Researcher: The site on this DUF1579 domain-containing protein from Bacteroidota mixes aromatic rings with charged side chains and loop backbone. A binder has to cover the greasy surfaces without leaving polar groups unpaired.

The target is: MKLIIKYLFLIFSLSPLMDYAQKTSIEFESNGRTQEETKKNPFEKFIGEWTLKNDDWTHNWGNGTEKLKIPNHHTISKEINTSNSLLSIIDGPQPNGHIFWSYNPNTSEIYHLSSFGSIRAGNGKGTINANGDVKLKLSFEGEPKGTYRIYNYKWINDNEYHMKSVQFSKKDIPTGQFYEGVFIRIKK

The starting 68-residue minibinder is: SDYRILGEVPVNEKKTVAYVEMPDEDDPSKTNRNLLLLDKDGKVLKQQMLPKGLKVTKKVVMEFLFGQ

Structure prediction before any mutation:
């Protein structure tokens, strides 16, 4: 018997697993594959490159609204290896960071994992609607215990979205702190 | 509650960033380093606990002020 038979023994030892995996894969594909696999990425509108409209950033830390200029904001958002994910890279001089977005097709929930600079990391979950609007409940490591932020992303048009982050206390009361901006698509 | 100021950086005439040491929320025998944003009356507007061993630089302060 040839050298192939020794490798066939290893393959043969895995054959029941391979057959089960192939059958299971086919069954899942046949039962729901077409609808779920042809569904567009829920983050599709976010794919592209983004900057702040007029370099404007607005915040209120609880003592009044203040505008800041943040020039050269640059976000690159791209689909990764599935139609259920997005990677956003904030590659401006400031702030720098990344956001990893995931969609769970079984629950219609989204997950958010982020890191900004050297001191700030956030995570949480939320929803995305048919228009592509996003609502997230996020917690940031090192913020006061029990506090959280509600993020709303709302589409103005296909090339502009508004983002607002409002901080809440552990008693579910707005602290008065918020920040917001309008992001515009950079056309090539 | 109680915190010890290690350093301060004015942001503008109305706000100051304070680098502080304060008791850990879970273990009061331990302390943590924090950045606080204070108004002119000493009200805490923003608070961020710092990672252990992180050197507080102008870049870190700017990240605190402009973080998402």
């Amino acid at each position: 018997m040839k050298l192939i038979i020794k490798y066939l023994f290893l393959i043969f030892s895995l054959s029941p697993l391979m057959d089960y995996a192939q059958k299971t894969s086919i069954e899942f594909e046949s039962n729901g594959r077409t609808q779920e696999e042809t569904k567009k990425n829920p983050f599709e509108k976010f794919i592209g490159e983004w900057t702040l409209k007029n370099d404007d950033w607005t915040h209120n830390w609880g003592n009044g609204t203040e505008k800041l200029k943040i020039p050269n904001h640059h976000t690159i958002s791209k689909e990764i290896n599935t139609s259920n994910s997005l990677l956003s890279i904030i590659d401006g001089p400031q702030p720098n960071g990344h956001i990893f977005w995931s969609y769970n097709p079984n629950t219609s929930e989204i997950y958010h994992l982020s890191s900004f600079g050297s001191i700030r990391a956030g995570n949480g979950k939320g929803t995305i609607n048919a228009n592509g609007d996003v609502k997230l409940k996020l917690s940031f490591e090192g913020e006061p215990k029990g506090t959280y932020r509600i993020y709303n992303y709302k589409w103005i048009n296909d090339n502009e979205y508004h983002m607002k982050s409002v901080q809440f206390s552990k008693k579910d009361i707005p602290t008065g702190q918020f920040y917001e901006g309008v992001f515009i698509r950079i056309k090539k | 509650s109680d915190y010890r100021i290690l350093g301060e950086v004015p942001v503008n005439e109305k706000k100051t960033v304070a680098y502080v040491e304060m008791p850990d929320e879970d273990d009061p025998s331990k302390t943590n380093r924090n950045l606080l944003l204070l108004d002119k009356d000493g009200k805490v507007l923003k608070q961020q606990m710092l990672p252990k061993g992180l050197k507080v630089t102008k870049k870190v302060v700017m990240e605190f002020l402009f973080g998402q």

Modeller: All structures and binding outcomes here are computed, not measured.

Researcher: Would changing the binder's asparagine 12 to glutamine and phenylalanine 64 to tyrosine make binding weaker or stronger?

Modeller: Much weaker, the prediction says, so the start remains the working design. Binder Asn12, on the first strand, has no steady target contact, and helical Phe64 only grazes target Ile119. The variant has no reliable pose, and these sparse contacts don't explain why.

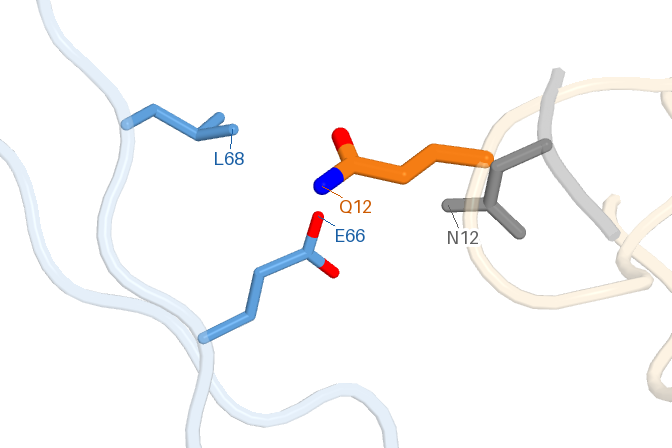
Asparagine 12 to glutamine, overlaid on the earlier pose, with the old side chain gray, the new orange, and target Glu66 and Leu68 blue. The close-ups each come from a single predicted structure, whose polar contacts are dashed; the text follows the consensus of the predictions, so the two can differ.

Researcher: Does lysine 46 to alanine bind more tightly?

Modeller: Yes, predicted binding is tighter, making this the working design. On the fourth strand, lysine only brushes target Trp61 and Gln177, whereas alanine rests against Trp61. A methyl group probably suits that ring better than a long, charged chain.

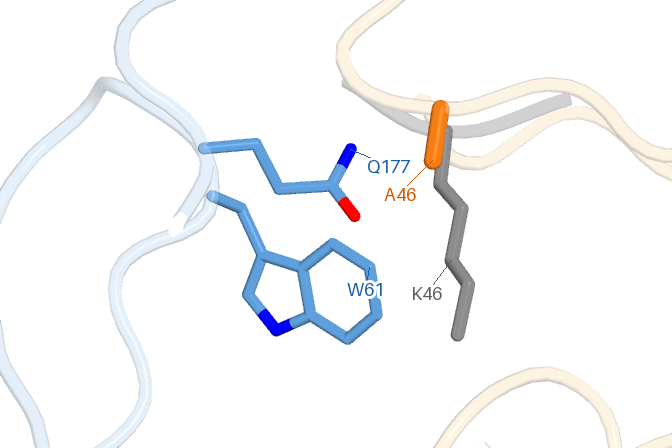
Lysine 46 to alanine, beside target Trp61 and Gln177.

Researcher: Glutamine 47 to threonine: gain, loss, or wash?

Modeller: A predicted wash, so glutamine stays. Either side chain lies against target Pro144 from the fourth strand. Elsewhere, binder Glu63 loses its hydrogen bond to target Ser118's side chain, and binder Gln68 its backbone bonds to target Tyr151 and Tyr179, apparently at little cost.

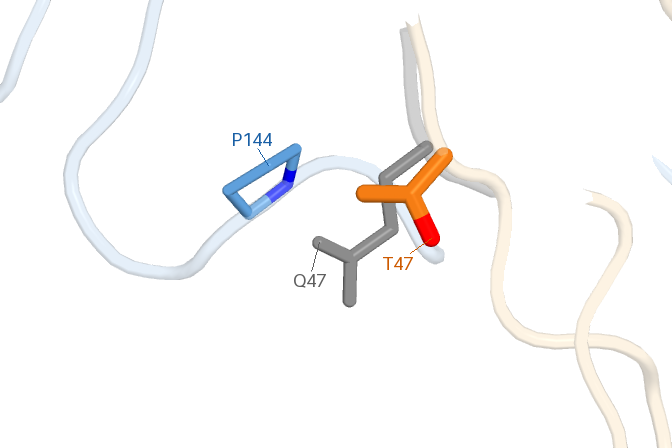
Glutamine 47 to threonine, beside target Pro144.

Researcher: After alanine 46 to leucine, glutamine 47 to isoleucine, glutamate 63 to phenylalanine and phenylalanine 66 to tryptophan, does binding go down?

Modeller: Yes, modelled binding drops steeply, and none is kept. No dependable complex emerges. Phenylalanine cannot reproduce helical Glu63's hydrogen bonds to target Ser118, and extra bulk may crowd target Trp61 at binder position 46, or target Leu68 and Ile70 at 66. The effects can't be separated.

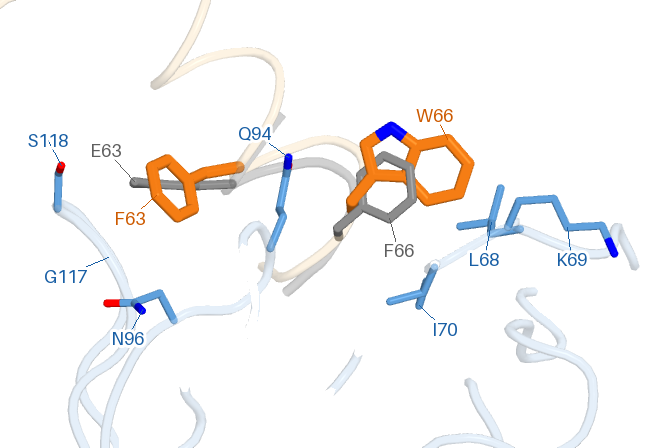
Phenylalanine 66 to tryptophan and glutamate 63 to phenylalanine, overlaid on the earlier pose near target Leu68, Ile70 and Ser118.

Researcher: Explain what lysine 15 to isoleucine with leucine 45 to methionine does.

Modeller: It badly impairs predicted binding and is dropped. Binder Lys15, on the second strand, forms a salt bridge with target Glu66, while binder Leu45 lies against target Trp61 and Asn63. Losing the charge pair is a plausible cause, though the new pose is uncertain and methionine may contribute.

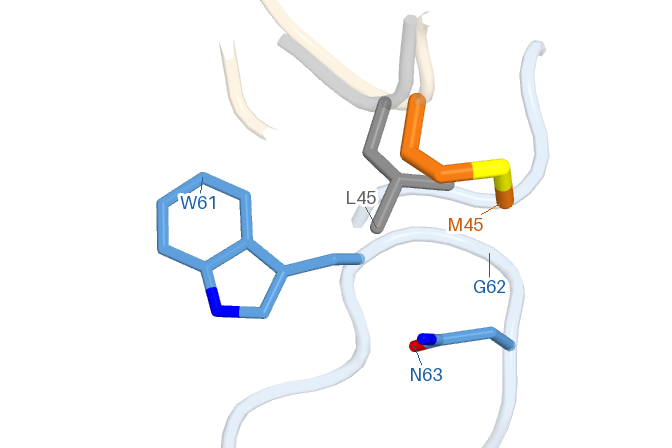
Leucine 45 to methionine, overlaid on the earlier pose near target Trp61, Gly62 and Asn63.

Researcher: Would leucine 65 to valine be weaker or stronger?

Modeller: Far weaker, as computed, so leucine stays. This helix residue only skims target His59, Trp61 and Leu68, yet the variant cannot be placed reliably. Valine branches close to the backbone, which may unsettle the helix.

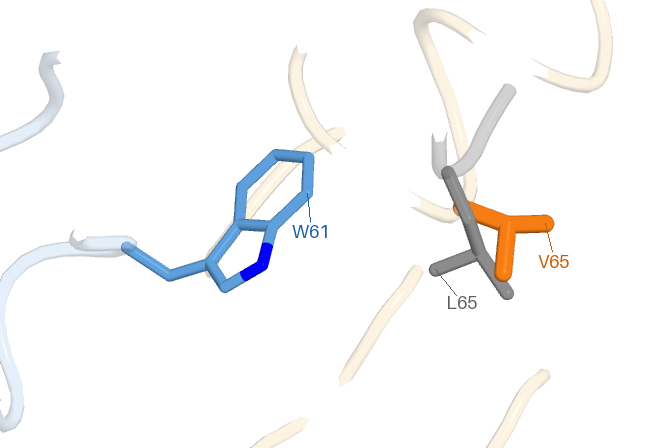
Leucine 65 to valine, overlaid on the earlier pose near target Trp61.

Researcher: Is binding tighter with aspartate 26 to asparagine, leucine 37 to valine, phenylalanine 64 to tryptophan and glutamine 68 to glutamate?

Modeller: No, it is predicted to be far weaker, and the working design stands. The changes remove the charge pairing binder Asp26 with target Lys145, shorten a side chain touching target Trp61, enlarge a helix ring, and add charge where the tail meets target Trp57, Pro95 and Phe116. Without a trustworthy pose, any could be responsible.

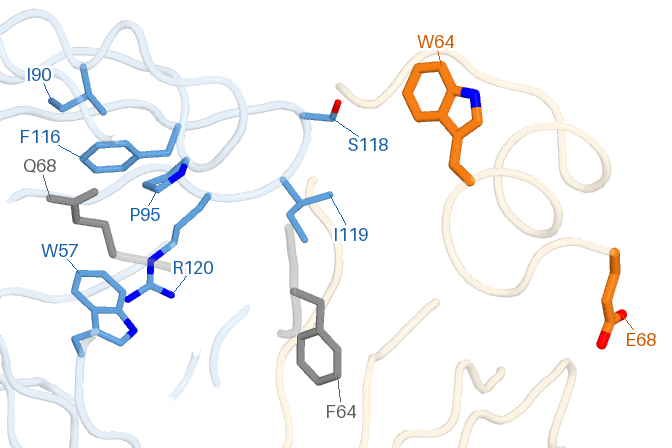
Glutamine 68 to glutamate and phenylalanine 64 to tryptophan, overlaid on the earlier pose near target Trp57, Phe116 and Ile119.

Researcher: Leucine 45 to glycine with glutamine 68 to valine: gain, loss, or wash?

Modeller: A predicted gain, and both join the working design. Binder Gly45 gives up leucine's packing but keeps the backbone hydrogen bond to target Gln177, while its neighbour Ala46 gains a backbone-to-backbone bond with target Trp61. Binder Val68 leaves target Trp57 and Tyr179 but still covers Pro95 and Phe116. Closer backbone pairing and a greasier tail may both help.

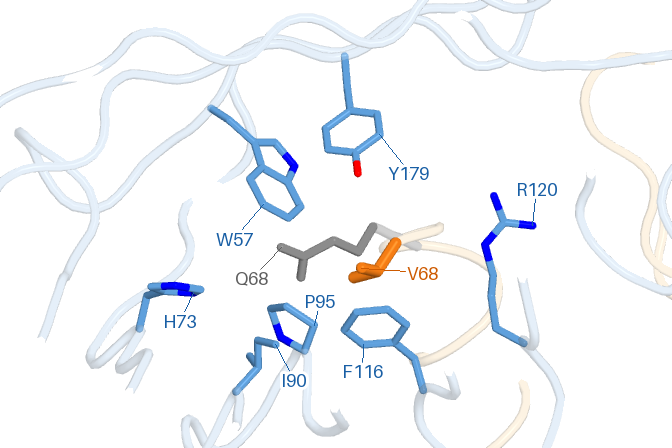
Glutamine 68 to valine, among target Trp57, Pro95, Phe116 and Arg120.

Researcher: Does binding fall after lysine 15 to asparagine and phenylalanine 64 to methionine?

Modeller: Yes, sharply in the prediction, so neither is kept. No credible pose appears. Asparagine cannot retain the salt bridge to target Glu66, and methionine replaces a ring that hardly meets the target but might support the binder's fold.

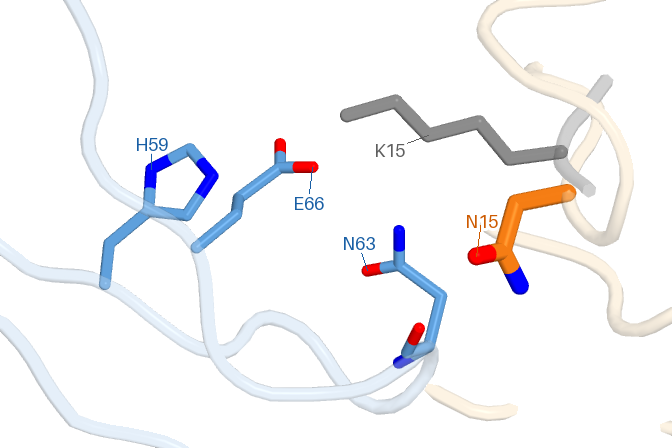
Lysine 15 to asparagine, overlaid on the earlier pose near target His59, Asn63 and Glu66.

Researcher: What does glutamate 63 to asparagine do?

Modeller: It greatly impairs modelled binding, so glutamate stays. Binder Glu63 lies along target Gly117, Ser118 and Ile119, hydrogen bonding to the serine's backbone and side chain. The shorter, neutral asparagine bonds to target Gln94 and Asn96 instead. Glutamate's reach and charge seem better suited to holding the serine's loop.

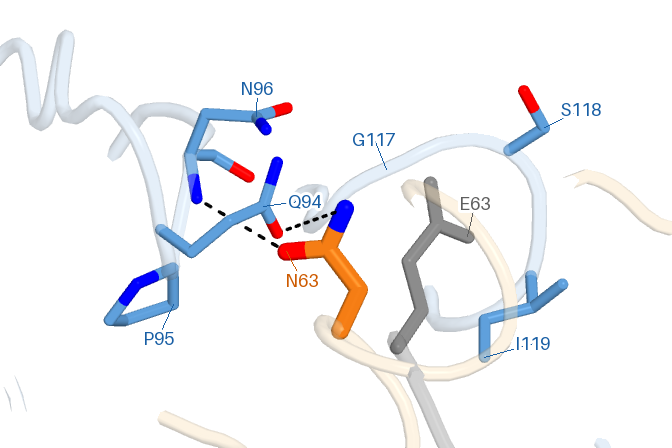
Glutamate 63 to asparagine, near target Gln94, Asn96, Gly117 and Ser118.

Researcher: Would leucine 37 to threonine, valine 61 to isoleucine, glycine 67 to proline and valine 68 to phenylalanine weaken binding or strengthen it?

Modeller: They are expected to strengthen it, giving a new working design. On the third strand, Thr37 still touches target Trp61 and adds a hydrogen bond to its backbone. Binder Pro67 settles against target Trp57, His59 and Tyr179, where glycine offered little. Binder Phe68 nestles among target Phe116, Arg120, Phe140, Arg149 and Tyr179, whose rings and flat charged groups suit an aromatic partner. The binder's helical Ile61 makes no lasting target contact. No single change can take the credit.

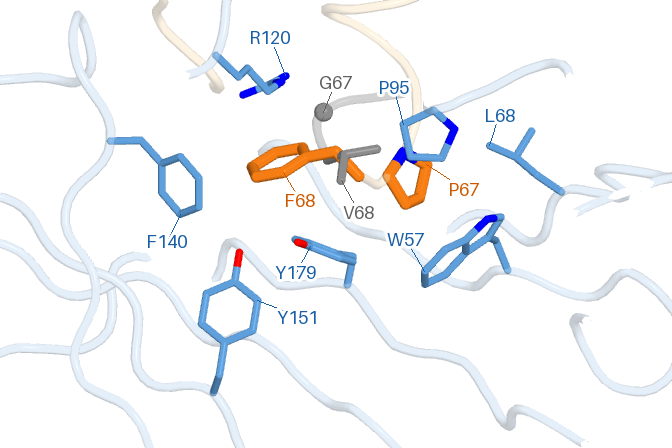
Valine 68 to phenylalanine and glycine 67 to proline, among target Trp57, Arg120, Phe140 and Tyr179.

Researcher: Does asparagine 12 to serine with phenylalanine 68 to leucine bind more tightly?

Modeller: No, predicted binding is weaker, and both are dropped. Binder Ser12 gains a hydrogen bond to target Glu66, but the leucine shifts toward target Trp57, Ile90 and Pro95, leaving Arg120, Phe140, Arg149 and Tyr179. The lost ring contacts probably outweigh the new bond.

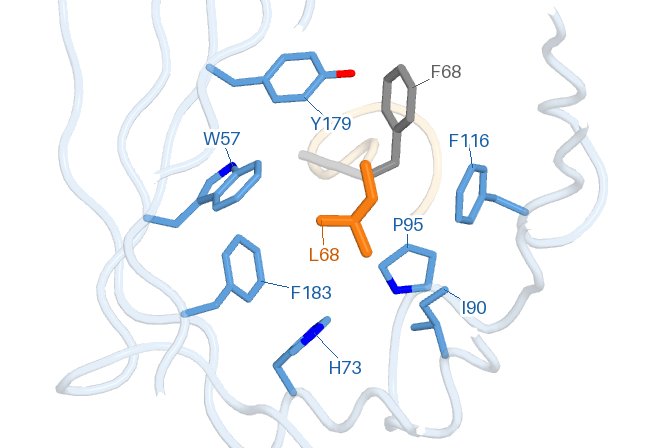
Phenylalanine 68 to leucine, among target Trp57, Ile90, Pro95 and Phe116.

Researcher: Threonine 37 to leucine with phenylalanine 68 to isoleucine: gain, loss, or wash?

Modeller: A computed loss, so the working design holds. Binder Leu37 has no hydroxyl for target Trp61's backbone, and binder Ile68 touches target Pro95 and Phe116 but misses Phe140 and Arg149. Either could matter.

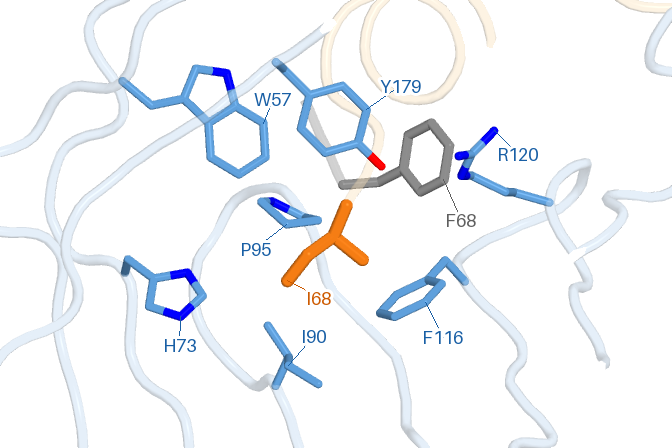
Phenylalanine 68 to isoleucine, among target Pro95, Phe116 and Tyr179.

Researcher: After phenylalanine 64 to tyrosine and proline 67 to leucine, does binding go down?

Modeller: Yes, predicted binding falls a long way, and neither carries forward. Binder Tyr64 leans on target Ile119, and the backbone bond to target Arg120 passes from position 64 to 67. Binder Leu67 abandons target Trp57, His59 and Tyr179 for Phe116 and Arg120. The tail may rearrange without proline's rigidity, though tyrosine could share the blame.

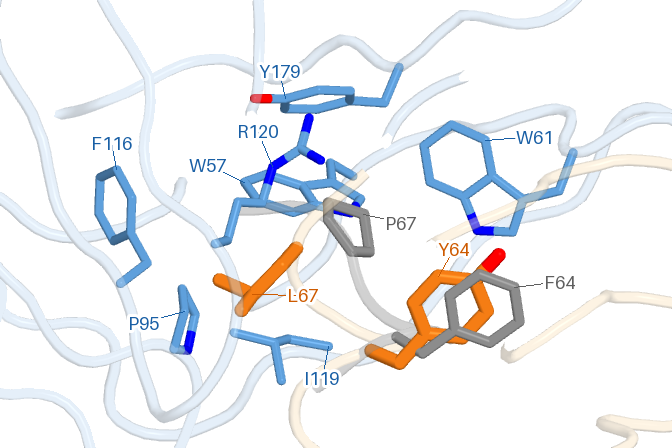
Proline 67 to leucine and phenylalanine 64 to tyrosine, near target Trp57, Phe116, Ile119 and Arg120.

Researcher: Explain what glutamate 63 to leucine does.

Modeller: It severely impairs expected binding and is rejected. The complex has no convincing arrangement. Leucine's side chain cannot hydrogen bond to target Ser118, which, as with asparagine, suggests that this polar attachment matters.

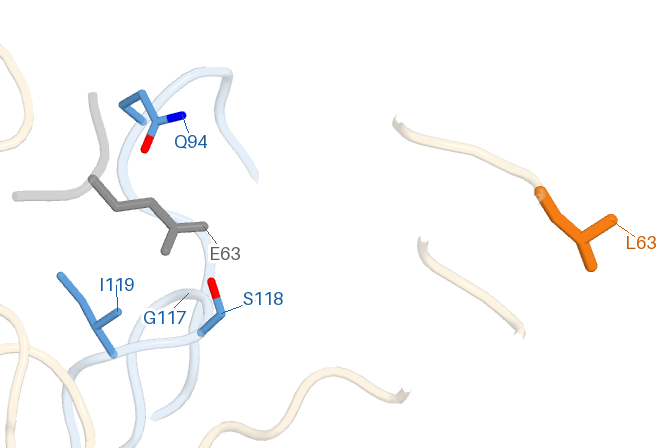
Glutamate 63 to leucine, overlaid on the earlier pose near target Gly117, Ser118 and Ile119.

Researcher: Which design is best overall?

Modeller: The one carrying Thr37, Gly45, Ala46, Ile61, Pro67 and Phe68. It is predicted to bind far better than the start, with a confidently modelled interface.

Its sequence is: SDYRILGEVPVNEKKTVAYVEMPDEDDPSKTNRNLLTLDKDGKVGAQQMLPKGLKVTKKVIMEFLFPF

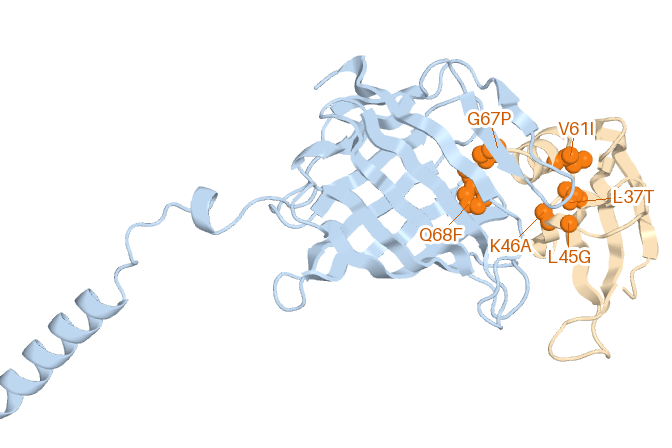
The final complex, with the target pale blue, the binder pale orange, and side chains differing from the start as orange spheres.

Researcher: What does this target want from a binder?

Modeller: The predictions favor small residues at binder positions 45 and 46 and a hydroxyl at 37, around target Trp61, with binder Gln48 and Met49 hydrogen bonding to the backbone of target Glu141 and Gly142. They favor proline at 67 and an aromatic ring at 68 against the target's aromatic and arginine cluster, glutamate at 63 for target Ser118, and probably lysine at 15 for target Glu66. Several of these preferences rest on combined changes.

They disfavor asparagine or leucine at 63, valine at 65, and aliphatic replacements for binder Phe68. Binder Phe64 also seems best kept, since every design replacing it fares far worse, although it never changes alone.